# A nanobody against a DUF6894 domain-containing protein from Sphingomonadaceae

Target sequence: MDFFCASGICSWRRRRRFGTPPEMARYYFHLHECGRIIHDDEGSELPTLDAARDRAVREARAIMSAEVAQGRLCLGCNIEVLDVRGRLAANIPFKEALALSGI

Starting nanobody, numbered sequentially like the target: QVQLQESGGGLVQPGGSLRLSCAASGDLSNFNSTGWYRQAPGHQRELVAVKTYSGTTYYTESVKGRFTISRDNARKMVYLQMNSLKPEDTAVYYCNARIIRRVGGPLEFYDYWGQGTQVTVSS

Predicted starting complex, target first:
């Protein structure tokens, strides 16, 4: 990534490199399932934190769909999204991944 | 591979009690949840009770206050205490264990089932 200034305007420009795509970051998706943690040791490279949040929402909904198919649902679960330094980048409670009504 | 074996079913009069047992081949701490389901003739298998890894329990409405799920980690046993039995409780009862894990990326869900034990409630 190069910093560029011309005519009083400054901006960052990403330089093309072989290998890892520019602006990708690795995130780890740890499922907290009713007192148990299912770790994501491999992680995934994603272009933005918003993309990581979207994936966590999709994973939460996939889990809940499978639970509902068996006649049960645990809304007290959550997915913690961590960055490569182990910092919490996002947290997705299962009940916030749904629009709930009639309860 | 997890194996589950139920026992304790039988014939009982209305108002009576039974205790179902489920022996697991491995540590119960490996399960995200354990539970009991039942299937009556002509009906789909339905959830009766679930106990999560953390110990939280859930019951279908028709058995609340009458049935209690419990477990003994040392003996690798899951139990269903059934009190105040009704003819409507007549069914084959199945023990279930669920494992949720991540191997290399996507989440995987596995359900393990016993072969079932018959409970018959009739006068």
């Amino acid at each position: 990534m190069d910093f560029f200034c011309a005519s009083g305007i400054c901006s960052w420009r990403r330089r093309r490199r072989f290998g890892t795509p520019p602006e990708m970051a690795r995130y780890y998706f740890h499922l907290h399932e009713c007192g148990r943690i299912i770790h994501d040791d491999e992680g995934s490279e994603l272009p933005t934190l918003d993309a990581a949040r979207d994936r966590a929402v999709r994973e939460a909904r996939a889990i809940m769909s499978a639970e509902v198919a068996q006649g049960r649902l645990c809304l007290g679960c959550n997915i913690e999204v961590l960055d490569v330094r182990g910092r919490l980048a996002a947290n997705i409670p299962f009940k916030e991944a749904l629009a709930l009504s009639g309860i | 591979q997890v194996q589950l074996q139920e026992s304790g079913g039988g014939l009982v009069q209305p108002g009576g009690s039974l205790r179902l047992s489920c022996a697991a081949s491995g540590d119960l701490s490996n399960f995200n949840s354990t539970g009991w389901y039942r299937q009556a003739p002509g009906h789909q298998r339905e959830l009766v009770a679930v106990k999560t890894y953390s110990g939280t329990t859930y019951y279908t409405e028709s058995v609340k206050g009458r049935f209690t799920i419990s477990r003994d980690n040392a003996r690798k046993m899951v139990y269903l205490q059934m009190n105040s039995l009704k003819p409507e409780d007549t069914a084959v009862y199945y023990c279930n264990a669920r494992i949720i894990r991540r191997v290399g990326g996507p989440l995987e869900f596995y359900d393990y089932w016993g072969q079932g034990t018959q409970v018959t409630v009739s006068s």

Every structure and every change in binding described here came from computational prediction, with nothing measured at the bench.

## 1. R102M

The first variant put methionine in place of R102, in the nanobody's CDR3. The arginine formed a salt bridge with target E59, hydrogen-bonded to the backbone of target F29 and lay against D40, although it also sat near the target's positively charged R55.

Predicted binding was far weaker, and the starting design remained the reference. The variant could not be placed reliably on the target, so its contacts are unknown. Methionine keeps much of arginine's length but has no charge or side-chain hydrogen-bond donors, which suggests that the polar tip mattered.

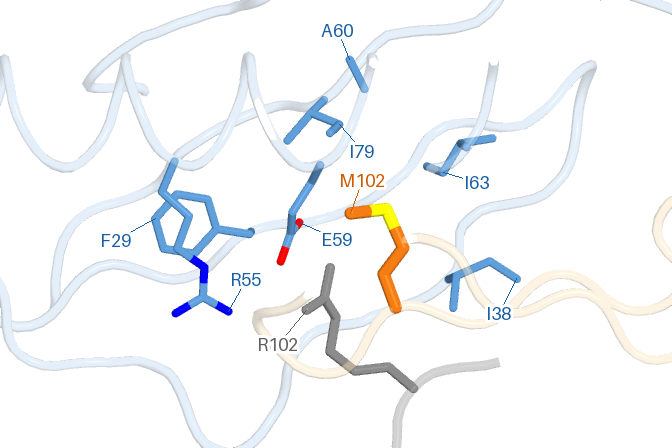
R102M overlaid on the reference pose near target F29, R55 and E59, with the old side chain in gray, the new one in orange and target residues in blue. Throughout, dashed lines are the polar contacts of just the one model drawn; some don't hold up in repeat predictions, and the text doesn't count them.

## 2. Y53K

In CDR2, Y53 rested against G35 and R36 of the target. This substitution exchanged it for lysine.

The variant was a much poorer predicted binder, with no trustworthy model of the complex, and was dropped. Lysine probably suited the spot badly because it removed a flat packing surface while bringing a positive charge close to target R36.

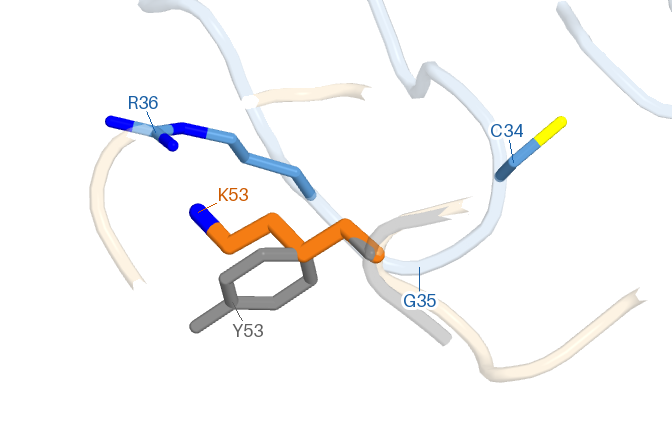
Y53K overlaid on the reference pose, with target C34, G35 and R36.

## 3. L107F

L107 in CDR3 made hydrophobic contact with target L31 and I63. The variant carried the larger, aromatic phenylalanine here.

Predicted binding became far stronger, and L107F became the reference. The ring kept both of leucine's partners and also reached target F29, H30, I38 and I79, while nanobody I100 gained contact with I38. Some hydrogen bonds disappeared: those from nanobody N32 to target E33, from Y37 to the target's Q70 backbone, and from R102 to its F29 backbone. The likely explanation is that leucine had underfilled a hydrophobic pocket between the target's strands and helix, and that filling it outweighed the lost polar contacts.

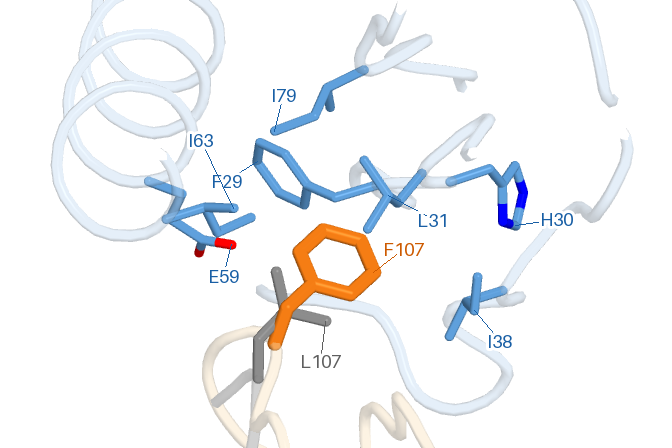
L107F among target F29, H30, L31, I38, I63 and I79.

## 4. F109L

Further along CDR3, F109 lay against I63 and E67 on the target's helix. It was replaced by leucine.

This gave a better predicted binder, so the reference now carried L107F/F109L. L109 kept the contact with target I63 but not the one with E67, and nanobody F107 gained a backbone hydrogen bond to target E59. The smaller side chain may have let the loop settle more comfortably against the helix.

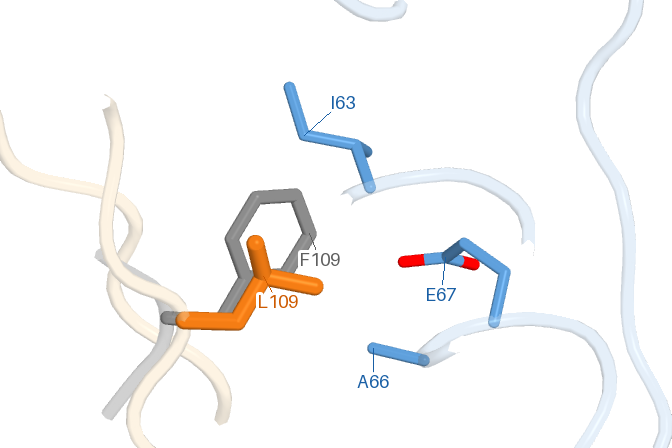
F109L beside target I63, A66 and E67.

## 5. N30D

N30 in CDR1 only grazed target R36 in the reference. Changing it to aspartate added a negative charge with almost no change in shape.

Predicted binding was essentially unchanged, and the reference kept its asparagine. D30 was just as peripheral to R36. An acid near an arginine can look attractive, but no salt bridge formed, presumably because the side chain was not positioned to make one.

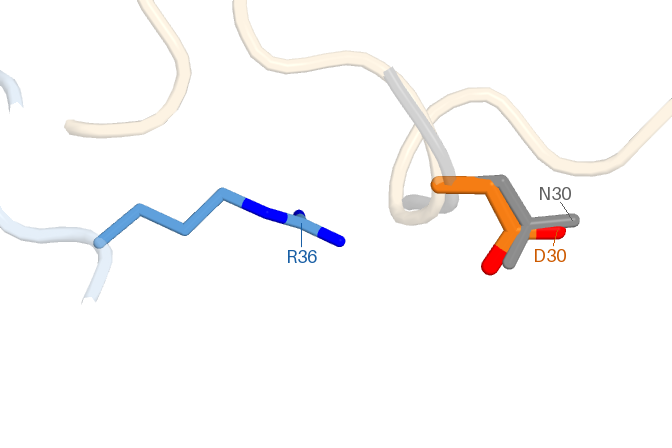
N30D next to target R36.

## 6. T52S

The CDR2 residue T52 sat against target C34. Substituting serine removed a methyl group and retained the hydroxyl.

The variant was about as good a predicted binder as the reference and was not carried forward. S52 still met C34, so the methyl group appeared to contribute little.

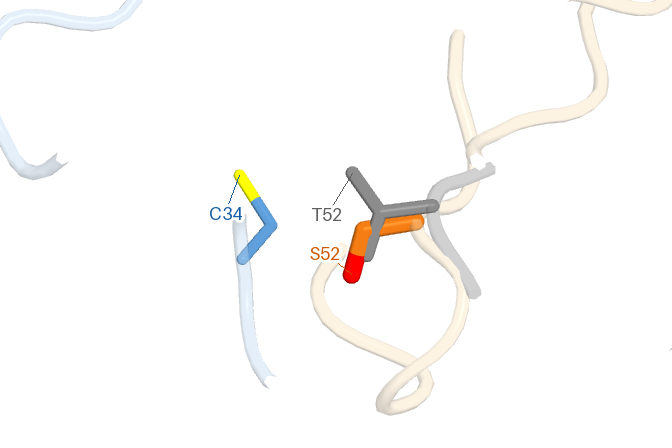
T52S next to target C34.

## 7. I100M

I100 in CDR3 contacted L31, E33 and I38 on the target's strands. Methionine offered a similarly hydrophobic side chain, but a longer, unbranched one.

Predicted binding fell sharply, and I100 stayed. No dependable pose emerged to show what went wrong. One possibility is that the site needed isoleucine's compact, β-branched shape, which both restrains the backbone and presents a fairly rigid surface for packing.

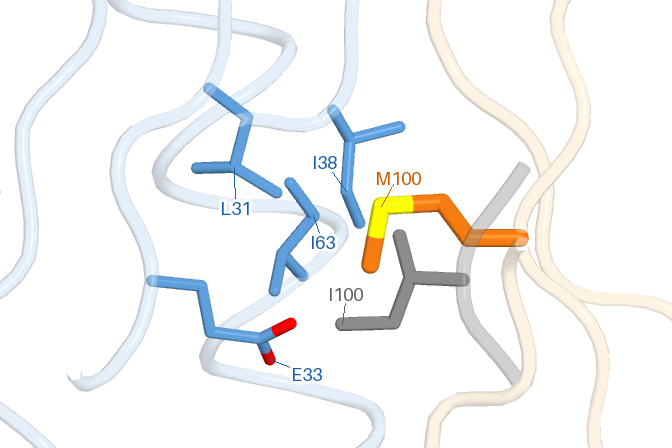
I100M with target L31, E33, I38 and I63.

## 8. F107L

This variant returned position 107 to leucine, now with L109 alongside. In the reference, F107 touched target F29, H30, L31, I38, I63 and I79, and its backbone hydrogen-bonded to E59.

The reversion made a far poorer predicted binder and was discarded. Leucine reached only target L31, E59 and I63, without the backbone hydrogen bond. Nanobody R98 also lost its salt bridge to target E67, I100 its contact with I38, and P106 its contact with E59. R102 recovered its hydrogen bond to the target's F29 backbone and L109 picked up A66, but these did not compensate. The ring thus seemed to matter with either residue at 109.

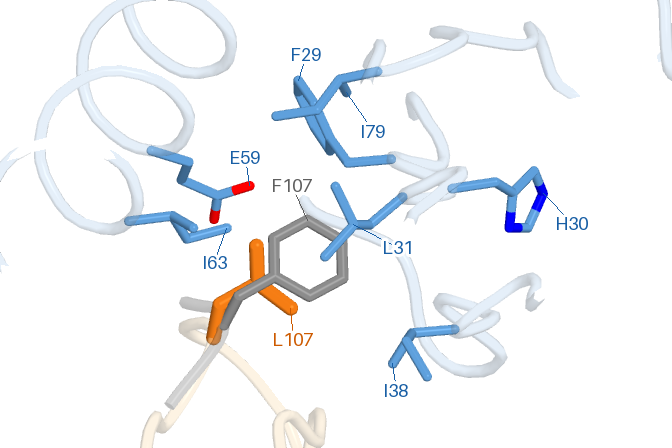
F107L among target F29, H30, L31, I38, E59, I63 and I79.

## 9. F107M

Methionine was next tried at 107, putting a flexible hydrophobic chain where the ring had spanned the pocket from target F29 and I38 to I63 and I79.

Predicted binding was much weaker, so F107 was retained. M107 touched only target L31 and I63, and the surrounding contacts shifted much as they had with leucine, including loss of the salt bridge between nanobody R98 and target E67. Hydrophobicity alone apparently could not replace the breadth of the ring.

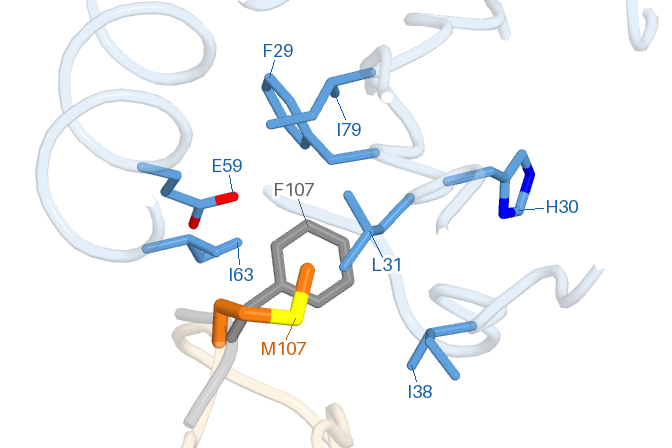
F107M with target F29, H30, L31, I38, E59, I63 and I79.

## 10. F107Y

Tyrosine preserved the aromatic ring of F107 and added a hydroxyl, in a site lined by target F29, H30, L31, I38, I63 and I79.

The result was a far poorer predicted binder, and the reference stood. Y107 hydrogen-bonded to the target backbone at F29, L31 and I38, and still lay against L31, I38 and I63. However, it no longer packed with F29, H30 or I79, and its backbone bond to E59 was gone. Accommodating the hydroxyl may have displaced the ring, and burying a polar group carries a desolvation cost that new hydrogen bonds do not always repay.

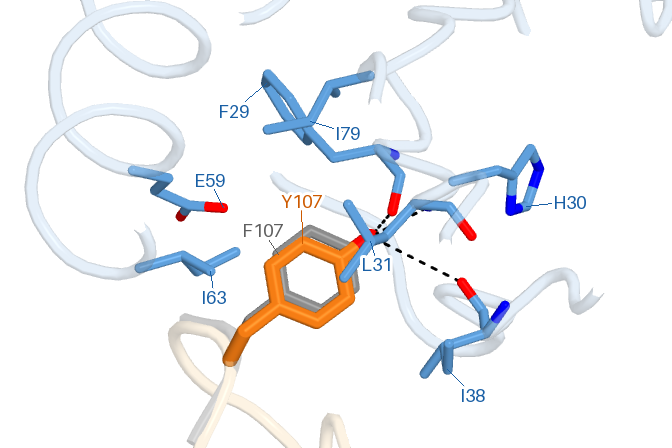
F107Y with target F29, H30, L31, I38, E59, I63 and I79.

## 11. R102F

In the current reference, nanobody R102 formed salt bridges with target D40 and E59 and lay against F29 and D40, with R55 still nearby. The variant replaced it with phenylalanine.

Predicted binding weakened greatly, and the substitution was rejected. F102 kept only a contact with target D40. Elsewhere, nanobody F107 lost touch with target I79, and V50 with target R72. As with methionine, the likeliest cause was the removal of a positive charge from between acidic residues.

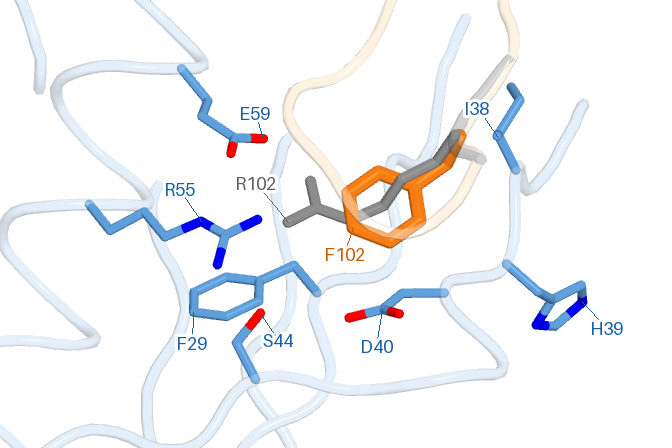
R102F near target F29, D40, R55 and E59.

## 12. R102W

Tryptophan, which has a broad ring system and a hydrogen-bond donor, was then put in place of the arginine that bridged target D40 and E59.

It too was a much poorer predicted binder, leaving the reference as it was. W102 contacted target F29, D40, R55 and E59 and even hydrogen-bonded to D40, but it could not form salt bridges. Nanobody F107 also lost target F29 and H30, and P106 lost E59. Extensive neutral contact seemed no substitute for the charge, and the bulk may have disturbed the neighboring pocket.

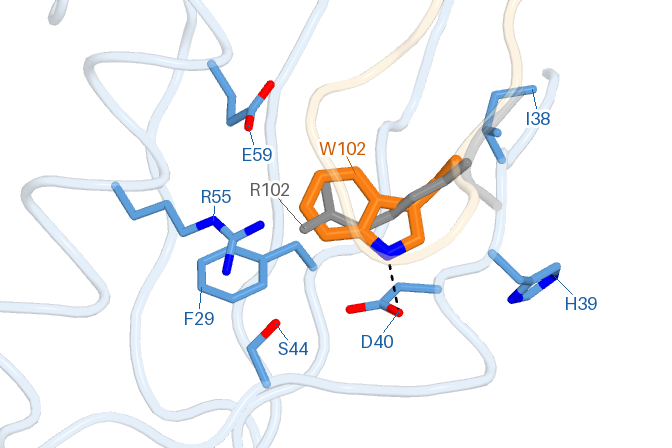
R102W near target F29, D40, R55 and E59.

## 13. R98V

R98, at the base of CDR3, made a salt bridge with target E67 while sitting close to the like charge of target R72. The variant had a small, neutral valine instead.

Predicted binding was stronger, and R98V joined L107F/F109L in the reference. V98 itself only brushed R72. Nanobody Y37 gained a hydrogen bond to target R72, while S33 lost its own and V50 lost contact with that residue. L109 shifted from target I63 to A66, and N30 gained a backbone hydrogen bond to target R36. Relieving repulsion and crowding around R72 was plausibly worth more than the salt bridge.

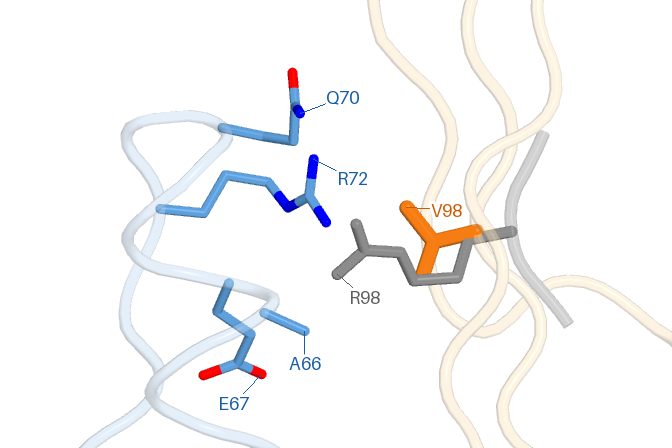
R98V with target A66, E67, Q70 and R72.

## 14. I100R

Nanobody I100 now lay against target L31 and E33. Arginine introduced a long, positively charged side chain beside this mixed hydrophobic and acidic surface.

The variant was a far poorer predicted binder and was set aside. Its pose was too uncertain to show whether arginine paired with E33. Together with I100M, the result suggested that long, flexible side chains fitted poorly here, whether charged or not.

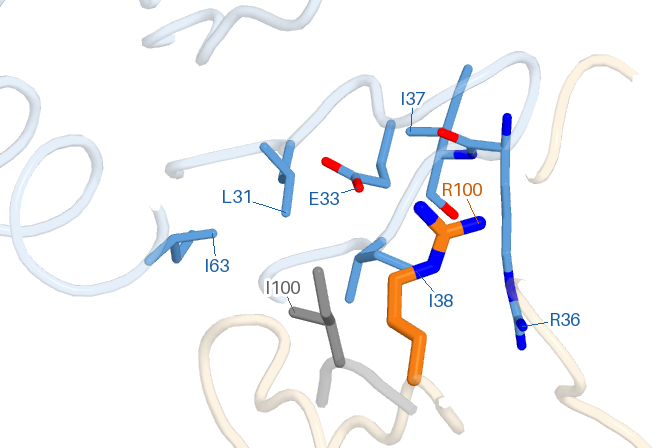
I100R overlaid on the reference pose, with target L31, E33, R36 and I38.

## 15. R102V

Valine was substituted for nanobody R102, which still touched target F29 and formed salt bridges with D40 and E59.

Predicted binding dropped steeply, with no reliable placement of the nanobody, and arginine was kept. Valine has neither the reach nor the charge to engage those acids. Neutral replacements from small to very large had now fared badly, pointing to charge as the common missing feature.

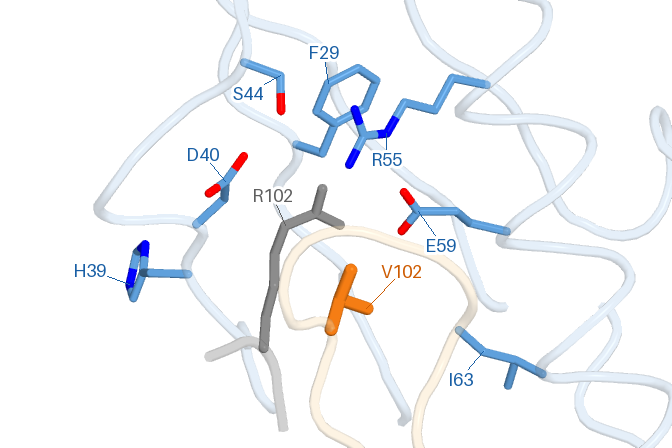
R102V overlaid on the reference pose, near target F29, D40, R55 and E59.

## 16. G104R

G104 in CDR3 made only glancing contact with target E42. The substitution placed an arginine near that acid.

There was no appreciable change in predicted binding, so glycine remained. R104 hardly engaged E42 and formed no salt bridge. The position probably faced enough solvent to accept a large side chain without benefiting from it.

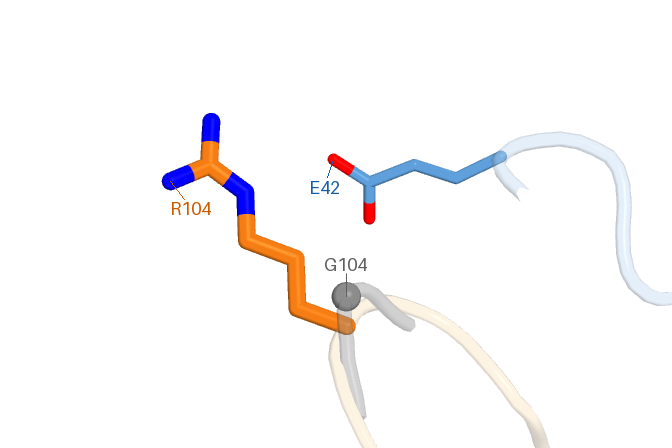
G104R next to target E42.

## 17. G105Q

The adjacent nanobody glycine, G105, lightly touched target R55. It was changed to glutamine.

This variant was a much poorer predicted binder, lacked a credible pose and was not kept. The slight original contact did not explain so large an effect. Glycine may have allowed a backbone turn needed to position R102 and F107, or there may have been no room for a side chain.

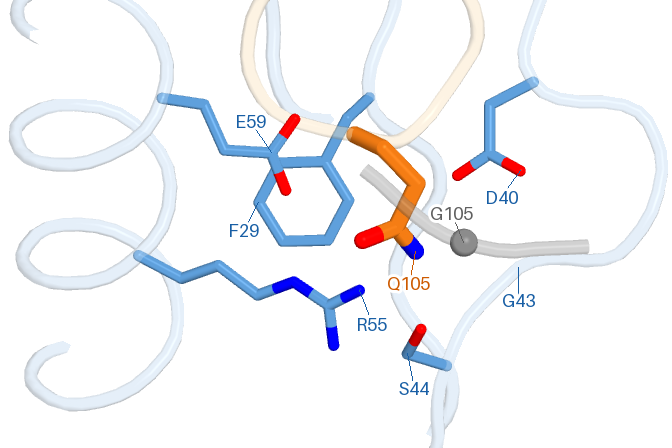
G105Q overlaid on the reference pose, near target F29, D40, R55 and E59.

## 18. N32D

N32 in CDR1 lay against target E33. Aspartate kept its size but turned the amide into an acid.

Predicted binding was far weaker, and the reference was unchanged. The complex could not be modelled with confidence, but repulsion from E33 is a reasonable inference. The same exchange had made little difference at nanobody position 30, which lay only loosely beside an arginine.

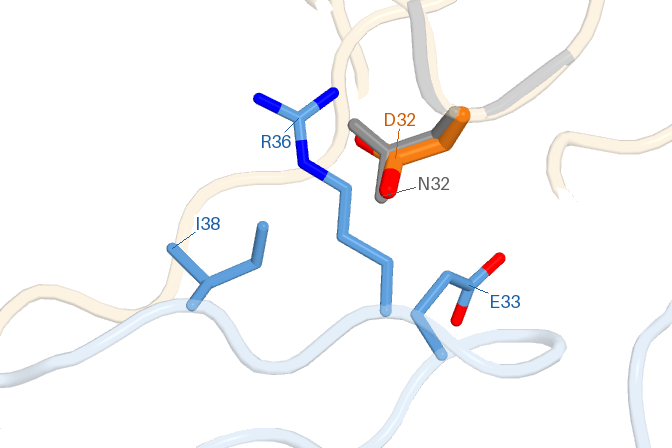
N32D overlaid on the reference pose, with target E33, R36 and I38.

## 19. F107S

Small, polar serine replaced nanobody F107, whose ring contacted target F29, H30, L31, I38, E59, I63 and I79.

The outcome was a far poorer predicted binder, and phenylalanine stayed. The nanobody adopted a different pose, with S107 against target L49 and hydrogen-bonded to target D50 through both backbone and side chain. This relocation suggested that the ring had helped anchor the whole binding mode.

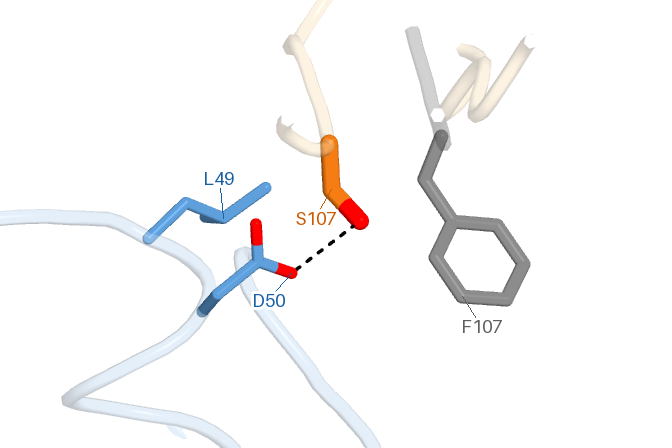
F107S with target L49 and D50, with the reference nanobody laid onto the variant's pose.

## The best design and what the target favors

The best design was R98V/L107F/F109L, a far better predicted binder than the starting nanobody, with a confidently modelled interface.

Final sequence: QVQLQESGGGLVQPGGSLRLSCAASGDLSNFNSTGWYRQAPGHQRELVAVKTYSGTTYYTESVKGRFTISRDNARKMVYLQMNSLKPEDTAVYYCNAVIIRRVGGPFELYDYWGQGTQVTVSS

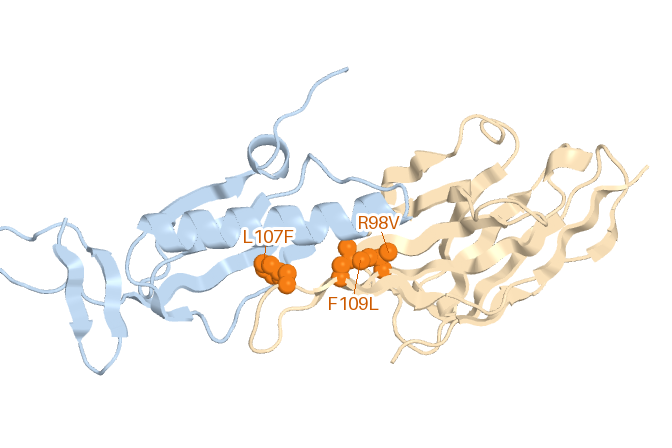
The final complex, with the target in pale blue, the nanobody in pale orange and the side chains that differ from the start as orange spheres.

The predictions favored an interface built around CDR3. Position 107 needed phenylalanine to fill the pocket formed by target F29, H30, L31, I38, I63 and I79, where aliphatic residues, serine and even tyrosine fell well short. Position 102 needed arginine's pairing with target D40 and E59, which none of the neutral replacements matched. Compact, branched isoleucine was preferred at 100 and glycine at 105. Toward the target's A66 and R72, smaller hydrophobic residues were favored, with leucine at 109 and valine at 98.

Around this core, nanobody Y53 and the CDR1 backbone engaged target R36, S54 bonded to the C34 backbone, and Y37, D111 and W113 met Q70 or R72. Positions 30, 52 and 104 accepted the substitutions tried without gain. The predictions argued against long, flexible side chains at 100 and against placing like charges together: an acid at 32 beside target E33, or a base at 53 beside target R36 or at 98 beside target R72.